Edits to a nanobody against an archaeal isochorismatase-like protein

The target was an isochorismatase-like domain-containing protein from Archaea.

Target sequence: MLLLIDVQRGFVSARTEHAVQRIRDLLDCPFGTVVATRFVNVPGSPYRELMGWTGMSSPPDTDLLDFVEERADAVIEKHLYTAVGGRLLALLQERGAGTVYIAGFDTDCCILKNAEDLFERGIPCRVLMHYTASNGGPASEDAARTVLMRSIGSAGVIDGPIGPSDI

Starting nanobody, numbered sequentially along the chain: QVQLVESGGGLVQAGGSLRLSCAASRSIFSKYIIGWYRQAPGKQRELVADITTNGITEYADSVKGRFTIARDNAKNTAYLQMNSLKPEDTAVYYCNAYTRFSGSDDLWGQGTQVTVSS

Computed backbone of the complex, before any changes:
């Protein structure tokens, strides 16, 4: 299973746009199931109340990129960092998924949180760092790599590009 | 609405120096990470340098040791000191201000031309 985190118009920026083509190329790999998440910053969210951030509230910012929406077998809307909950866990069981591959935005936020939540559930996961990016920039991506290497182990962090034979 | 205005571009001989400035129209500079990007004709825009709100800097490998980014939050201005300029540094240089949240919050200047003659 590929878990494609928050590949949405409003998360594309000068710091993340290089990952868009990489993610497009990744979708040519023979993943059995592609699950996309869609973040929406709803009224009353901790992003608004604790951080003063009101972005990602409505279209077009909240729209999945077209090629993601076309490929995804399922879309999970989420209002927080994690998508790891009843629906995702049911999809994993239904599809007989072994390892969960993780790509998308942002490396140090939603990617990190979902990887650690899967880890705590005992679900094998691989963060595909080459296919992630952060709106916090390269320093945020490096920090996420350091944390993930420790928190989920080095085998769970893939730095280089992958090909179809690696699935 | 906040505007960013670049200045300090121009024509310079190889081995010379230029100092670019990026000024914000309002007192919001301290909330933003400031970056400099450049784009040569027919090439993709690339990050040159950025500086965080608390002064942590990052540089592209091609400019390390030659370029220095700095910020003066009191003046709402960031600077790019470009030393030992090469013809390969010829591009339009853009100032960017961003937060850590999303691309829709980004601010961009109109760009300033830097031309390095051999």
């Amino acid at each position: 299973m590929l878990l494609l985190i928050d590949v949405q118009r409003g998360f594309v920026s000068a710091r993340t746009e290089h990952a868009v083509q990489r993610i497009r190329d990744l979708l040519d790999c023979p993943f059995g199931t592609v699950v996309a998440t869609r973040f929406v910053n709803v009224p009353g969210s901790p992003y608004r109340e604790l951080m003063g951030w009101t972005g990602m509230s409505s279209p077009p910012d909240t729209d999945l990129l077209d090629f993601v929406e076309e490929r995804a077998d399922a879309v999970i809307e989420k209002h927080l960092y994690t998508a790891v909950g009843g629906r995702l866990l049911a999809l994993l069981q239904e599809r007989g998924a072994g390892t969960v591959y993780i790509a998308g935005f942002d490396t140090d936020c939603c990617i990190l949180k979902n990887a650690e939540d899967l880890f705590e559930r005992g679900i094998p996961c691989r963060v595909l760092m080459h296919y992630t990016a952060s709106n916090g920039g390269p320093a945020s991506e490096d920090a996420a790599r350091t944390v993930l290497m420790r928190s989920i182990g080095s085998a769970g962090v893939i730095d280089g590009p992958i090909g179809p034979s690696d699935i | 609405q906040v505007q960013l205005v670049e200045s300090g571009g121009g024509l310079v001989q190889a081995g010379g120096s230029l100092r670019l400035s990026c000024a914000a129209s309002r007192s919001i500079f301290s909330k933003y990470i400031i970056g400099w990007y450049r784009q040569a004709p027919g090439k993709q825009r690339e990050l040159v340098a950025d500086i965080t709100t608390n002064g942590i800097t990052e540089y592209a490998d091609s400019v390390k040791g030659r370029f220095t980014i700095a910020r003066d939050n009191a003046k709402n201005t960031a600077y790019l000191q470009m030393n030992s300029l090469k013809p390969e540094d010829t591009a339009v240089y853009y100032c960017n201000a961003y937060t850590r949240f999303s691309g829709s919050d980004d601010l961009w200047g109109q760009g300033t031309q830097v031309t390095v003659s051999s």

All structures and effects described here were computed, and none was measured.

The first variant, Arg100→Lys in the nanobody's CDR3 loop, left predicted binding about the same. The starting design had no reliably placed complex, so the arginine's contacts were unknown, whereas the lysine lay against target Gly136. The edit preserved a long, positively charged side chain, which may explain its lack of effect. The starting design remained the parent sequence, the best so far and the basis for the next edit.

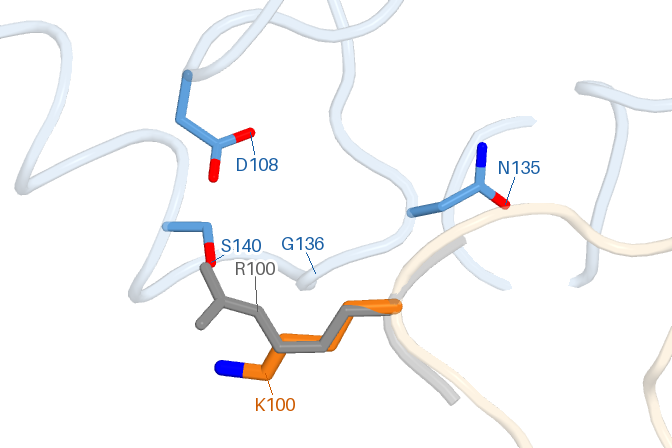
Arg100→Lys with target Asp108, Asn135, Gly136 and Ser140, showing the old side chain in gray, the new one in orange and target residues in blue. In every panel, a dashed line is a polar contact in that particular model; some don't hold up in repeat predictions, and the text doesn't count them.

Asp106→Tyr, also in CDR3, was predicted to impair binding and was discarded. It exchanged a short acidic side chain for a bulky aromatic one. Neither version could be placed on the target with confidence, so no particular contact accounted for the decline.

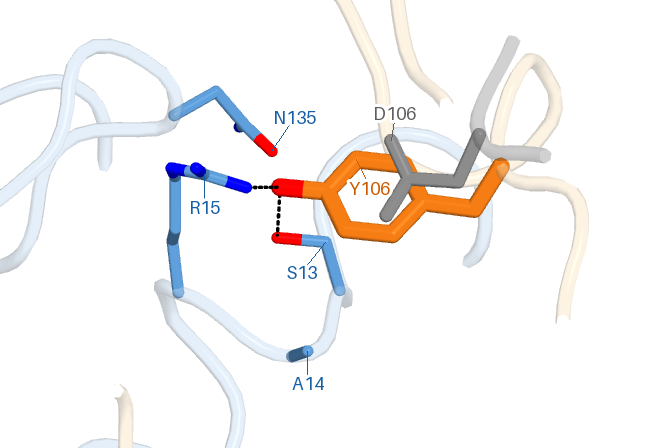
The nanobody's Asp106→Tyr edit with target Ser13, Ala14, Arg15 and Asn135.

With Arg100→Pro, predicted binding was essentially unchanged, and the edit was not retained. The proline only grazed target Asp106, Asn135 and Gly136. Since proline removes the charge and constrains the backbone, its tolerance suggested that the parent sequence depended little on this arginine.

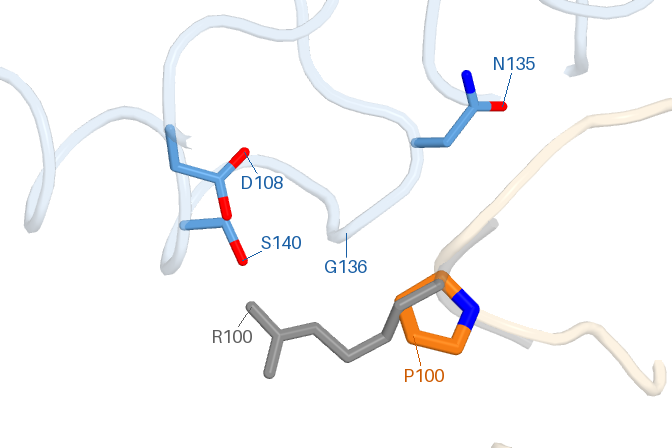
Arg100→Pro with target Asp108, Asn135, Gly136 and Ser140.

Tyr98→Phe, in CDR3, was expected neither to help nor to hurt. The phenylalanine rested against target Arg15, an arrangement that generally suits an aromatic ring and a guanidinium group. The tyrosine's hydroxyl thus appeared dispensable, but removing it offered no advantage, and the parent sequence stood.

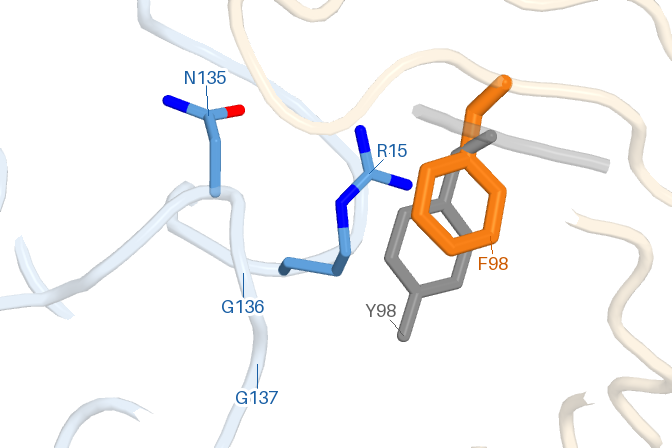
Tyr98→Phe with target Arg15, Asn135, Gly136 and Gly137.

The paired CDR3 edits Phe101→Val/Ser104→His gave weaker predicted binding and were dropped. One replaced an aromatic ring with a small branched group, while the other put a ring where a small hydroxyl side chain had been. The variant had no dependable position on the target, and the effects of the two edits could not be separated.

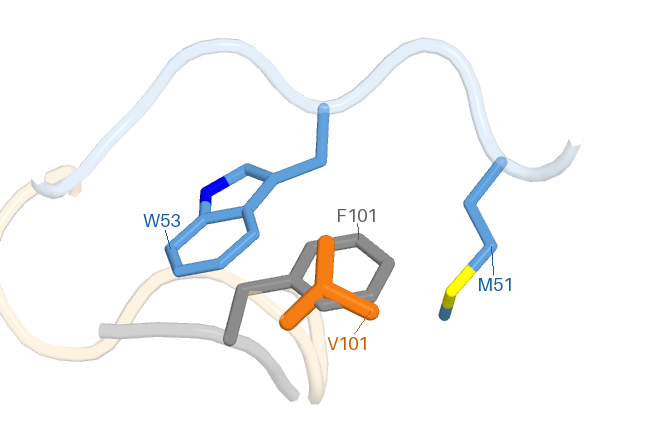
The Phe101→Val edit with target Met51 and Trp53.

Asp106→Ser was expected to hurt binding and was set aside. Its contacts were again uncertain. A small polar residue and a large aromatic one had now both fared worse than aspartate, which suggested that the acidic group mattered more than size at this nanobody position.

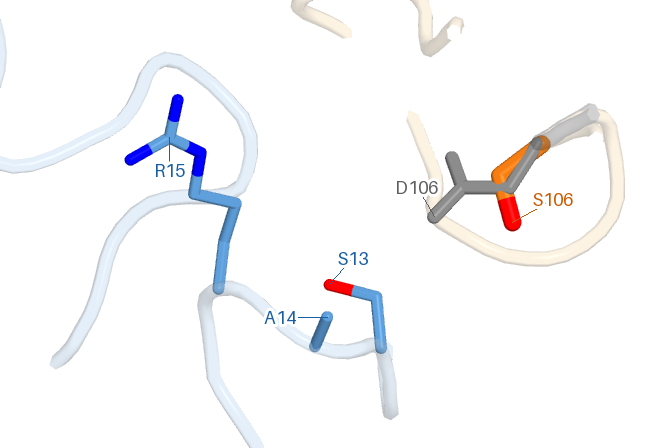
The nanobody's Asp106→Ser edit with target Ser13, Ala14 and Arg15.

For Tyr98→Leu/Gly103→Ile, predicted binding was weaker, and the parent sequence was kept. The pair removed an aromatic ring from CDR3 and replaced a flexible glycine with a branched residue that restricts backbone shape. Either could have been costly, and the modelled complex was too uncertain to distinguish them.

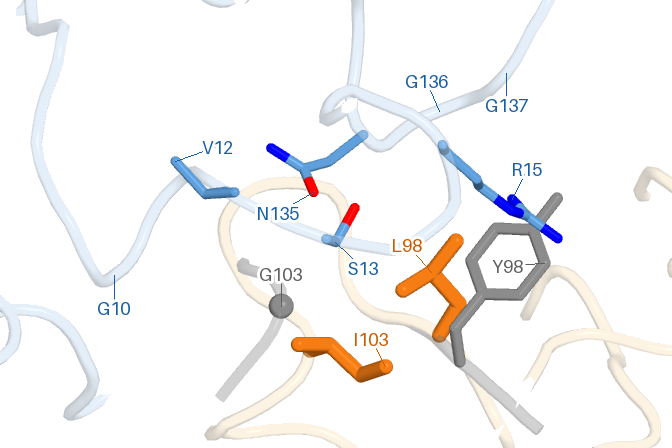
Tyr98→Leu/Gly103→Ile with target Gly10, Val12, Ser13, Arg15, Asn135, Gly136 and Gly137.

Tyr98→His/Gly103→Thr was predicted to impair binding and was not carried forward. These more polar replacements also yielded no trustworthy contacts. Both variants lacking Gly103 had placed a β-branched residue there, which might have hindered the loop, but both had altered position 98 as well.

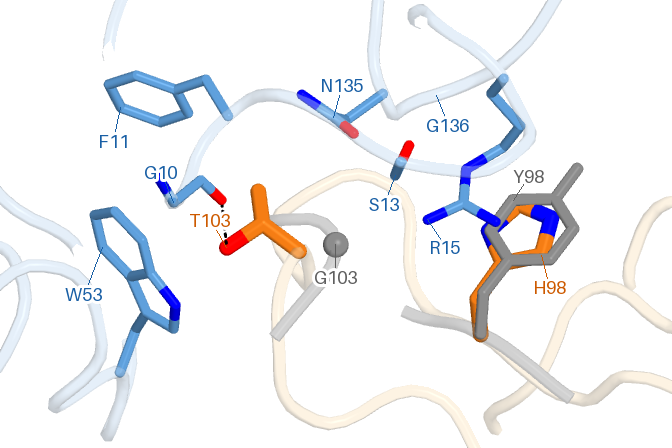
Tyr98→His/Gly103→Thr with target Gly10, Phe11, Ser13, Arg15, Trp53, Asn135 and Gly136.

Glu58→Phe, in CDR2, made no clear difference to predicted binding. Trading a negative charge for a large hydrophobic ring left the nanobody's placement as unresolved as before, and the glutamate stayed in the parent sequence.

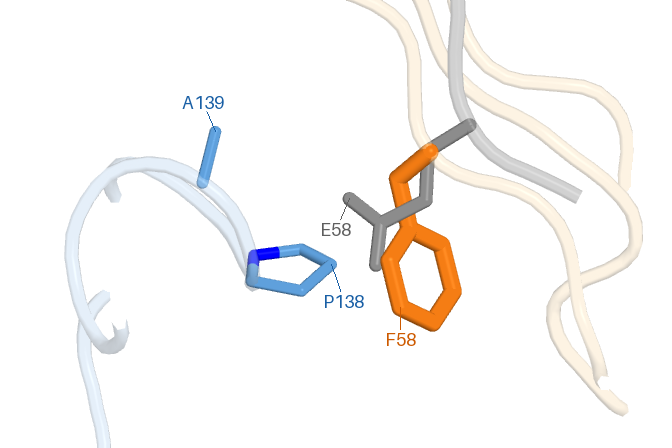
Glu58→Phe with target Pro138 and Ala139.

Phe101→Ala weakened predicted binding and was rejected. This edit isolated position 101, cutting its side chain back to a methyl group. No reliable complex showed what had been lost, but the result implied that the ring contributed something, plausibly hydrophobic surface for packing.

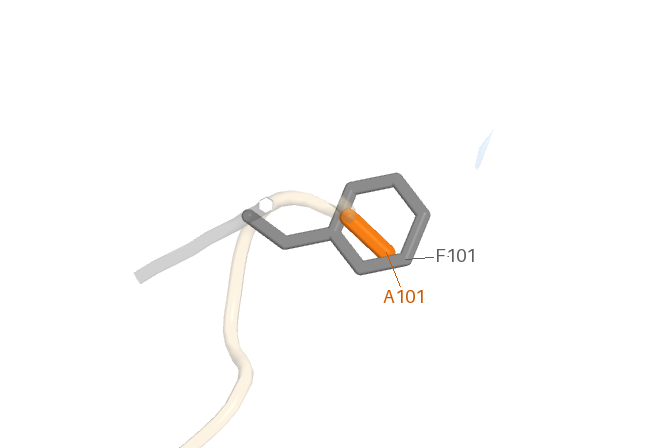
Phe101→Ala, with the old binder laid onto the new pose and no target residue close enough to be drawn.

Asn96→Asp, at the base of CDR3, was expected to hurt binding, so the asparagine was kept. The two residues are nearly identical in shape, which pointed to the added charge or the loss of the amide's hydrogen-bond donor. The uncertain structures could confirm neither explanation.

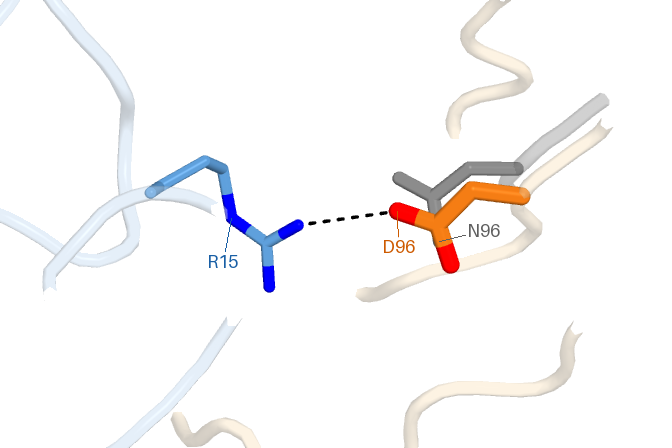
Asn96→Asp with target Arg15.

Predicted binding was weaker with Phe101→Leu/Asp106→Gly, and the pair was discarded. Leucine preserved hydrophobicity without the ring, and glycine removed the acidic side chain entirely. The outcome agreed with the earlier results at both positions, although without credible contacts it could not be assigned to either edit.

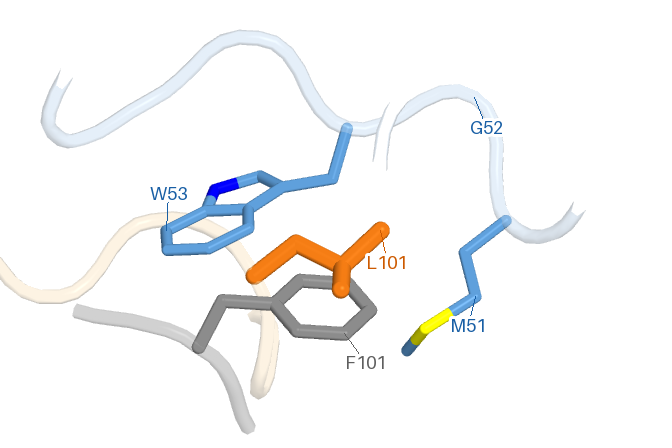
The Phe101→Leu edit with target Met51, Gly52 and Trp53.

Tyr98→Glu was predicted to impair binding and was not adopted. Phenylalanine here had lain against target Arg15, so an acid might have seemed a suitable partner, but no dependable complex emerged. Proximity to an arginine in one variant did not guarantee a useful salt bridge in another.

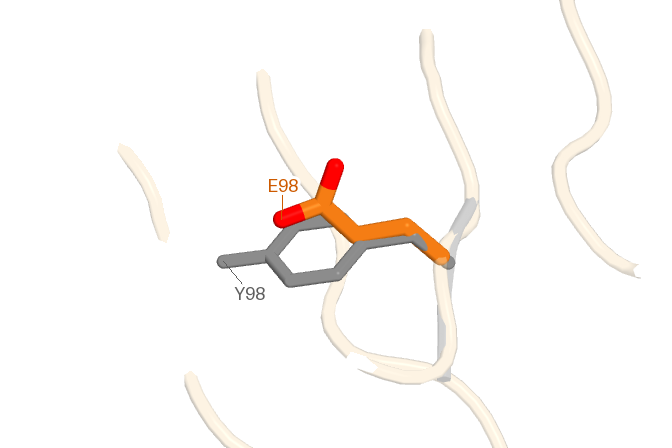
Tyr98→Glu, with the old binder laid onto the new pose and no target residue near enough to be drawn.

Glu58→Thr gave stronger predicted binding. The complex could now be placed, with the threonine packed against target Pro138. A short side chain bearing a methyl group probably suited the nonpolar proline ring better than a long, charged one. Because phenylalanine had brought no gain, compact shape seemed to matter beyond the removal of charge. This variant became the parent sequence.

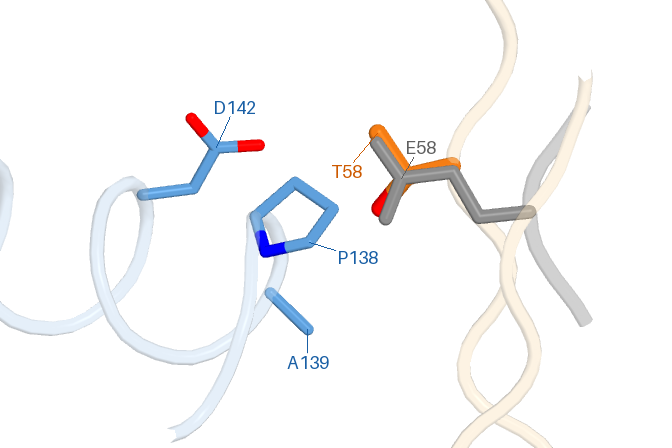
Glu58→Thr with target Pro138, Ala139 and Asp142.

Tyr98→Leu, now made alone on the Thr58 parent sequence, was expected to hurt binding. The tyrosine had packed against target Arg15, Gly136 and Gly137, whereas the leucine met Arg15 and Asn135. Nanobody Ile33, in CDR1, gained packing against target Arg15 and Gly136, along with a backbone hydrogen bond to Arg15. However, nanobody Arg100 left target Gly136, and nanobody Asp106 lost its salt bridge to target Arg15. The new contacts apparently did not compensate for those given up, and the edit was dropped.

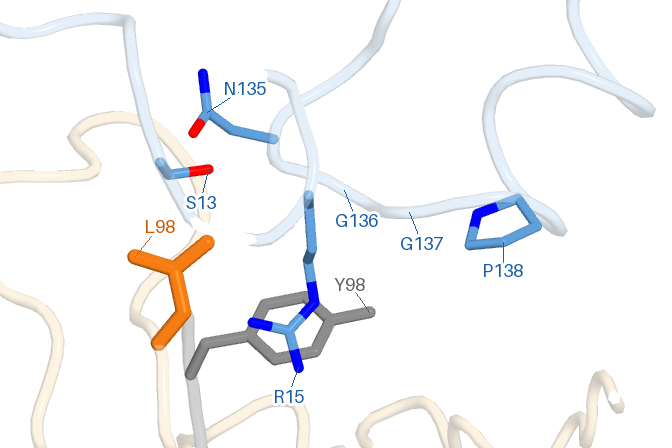
Tyr98→Leu with target Ser13, Arg15, Asn135, Gly136, Gly137 and Pro138.

Tyr98→Asn was predicted to improve binding. The asparagine gave up the tyrosine's packing and only brushed target Ser13 and Arg15. As with leucine, nanobody Ile33 settled against target Arg15 and Gly136, and the salt bridge from nanobody Asp106 disappeared. This time, however, Asp50 in CDR2 formed a replacement salt bridge with target Arg15. The benefit was therefore probably indirect: a small, neutral, polar residue may have let the arginine reach its new partner in a way that the rings, leucine and glutamate did not. The new parent sequence carried both Thr58 and Asn98.

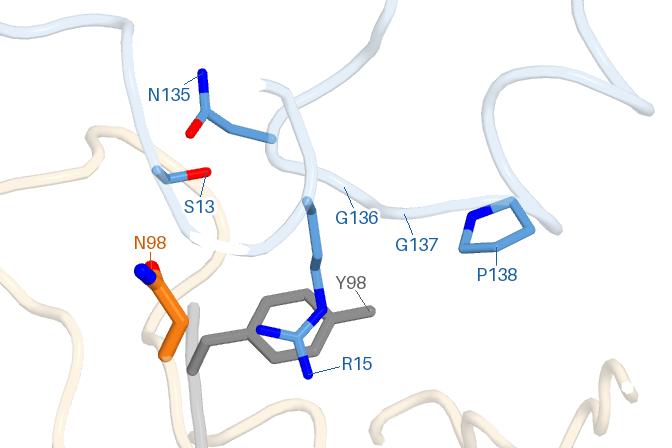
Tyr98→Asn with target Ser13, Arg15, Asn135, Gly136, Gly137 and Pro138.

With Thr99→Trp/Asp106→Glu, both in CDR3, predicted binding was stronger. Thr99 had made no consistent contact, and the tryptophan lay only lightly against target Met51 and Gly52. Nanobody Glu106 did what the aspartate had done, packing against target Ser13 and hydrogen bonding to the backbone of Ala14. The larger change involved nanobody Arg100, which now packed against target Met51 and Trp53 and hydrogen bonded to the Met51 backbone, while nanobody Ile33 lost its packing against target Arg15. The pair may have repositioned the loop toward this hydrophobic patch, but neither edit had been tested alone, so neither could be credited. Both were retained.

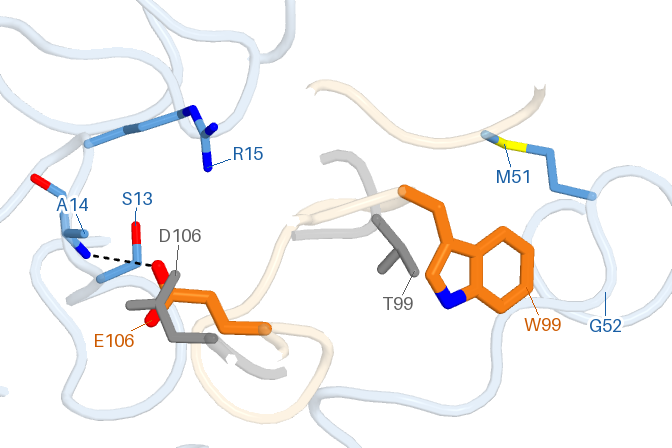
The nanobody's Thr99→Trp/Asp106→Glu edits with target Ser13, Ala14, Arg15, Met51 and Gly52.

The best design overall was thus Glu58→Thr/Tyr98→Asn/Thr99→Trp/Asp106→Glu. Its predicted binding was far stronger than that of the starting nanobody, and its interface was modelled with confidence.

Final sequence: QVQLVESGGGLVQAGGSLRLSCAASRSIFSKYIIGWYRQAPGKQRELVADITTNGITTYADSVKGRFTIARDNAKNTAYLQMNSLKPEDTAVYYCNANWRFSGSDELWGQGTQVTVSS

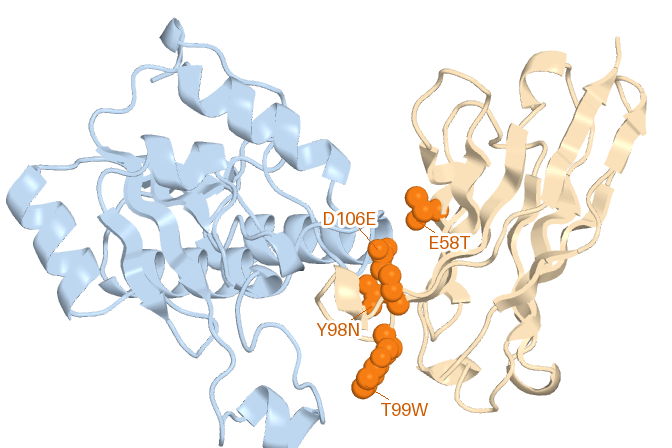
The whole final complex, with the target in pale blue, the binder in pale orange and the side chains that differ from the start as orange spheres.

Taken together, the predictions favored a binder that covered the target's hydrophobic patch with an aromatic residue. In the final complex, nanobody Phe101 packed against target Phe11, Met51, Trp53 and Cys109, and its backbone hydrogen bonded to Asn135. Around it, nanobody Arg100 engaged target Met51 and Trp53, Asp105 hydrogen bonded to target Trp53, and Ser102 rested on target Met56. Nanobody Gly103 formed a backbone-to-backbone hydrogen bond with target Gly10.

At target Arg15, the predictions favored an acidic partner at nanobody position 50, a hydrogen-bonding amide at 96 and a small neutral amide at 98. The neighboring target Ser13 and Ala14 were best served by an acidic residue at nanobody position 106, with framework Tyr37 and Trp108 also packing against Ala14, while framework Arg45 formed a salt bridge with target Glu17. Target Pro138 suited a compact threonine at nanobody position 58, alongside Leu47 and Asp50, and nanobody Ile33 covered target Gly136. Many of these nanobody residues were never varied, so their roles rested on the modelled structure alone.

The predictions argued against shrinking the nanobody's Phe101, removing the acid at 106, adding an acid at 96 or 98, or placing leucine at 98. Branched residues at 103 were also suspect, although they were only tested alongside another edit.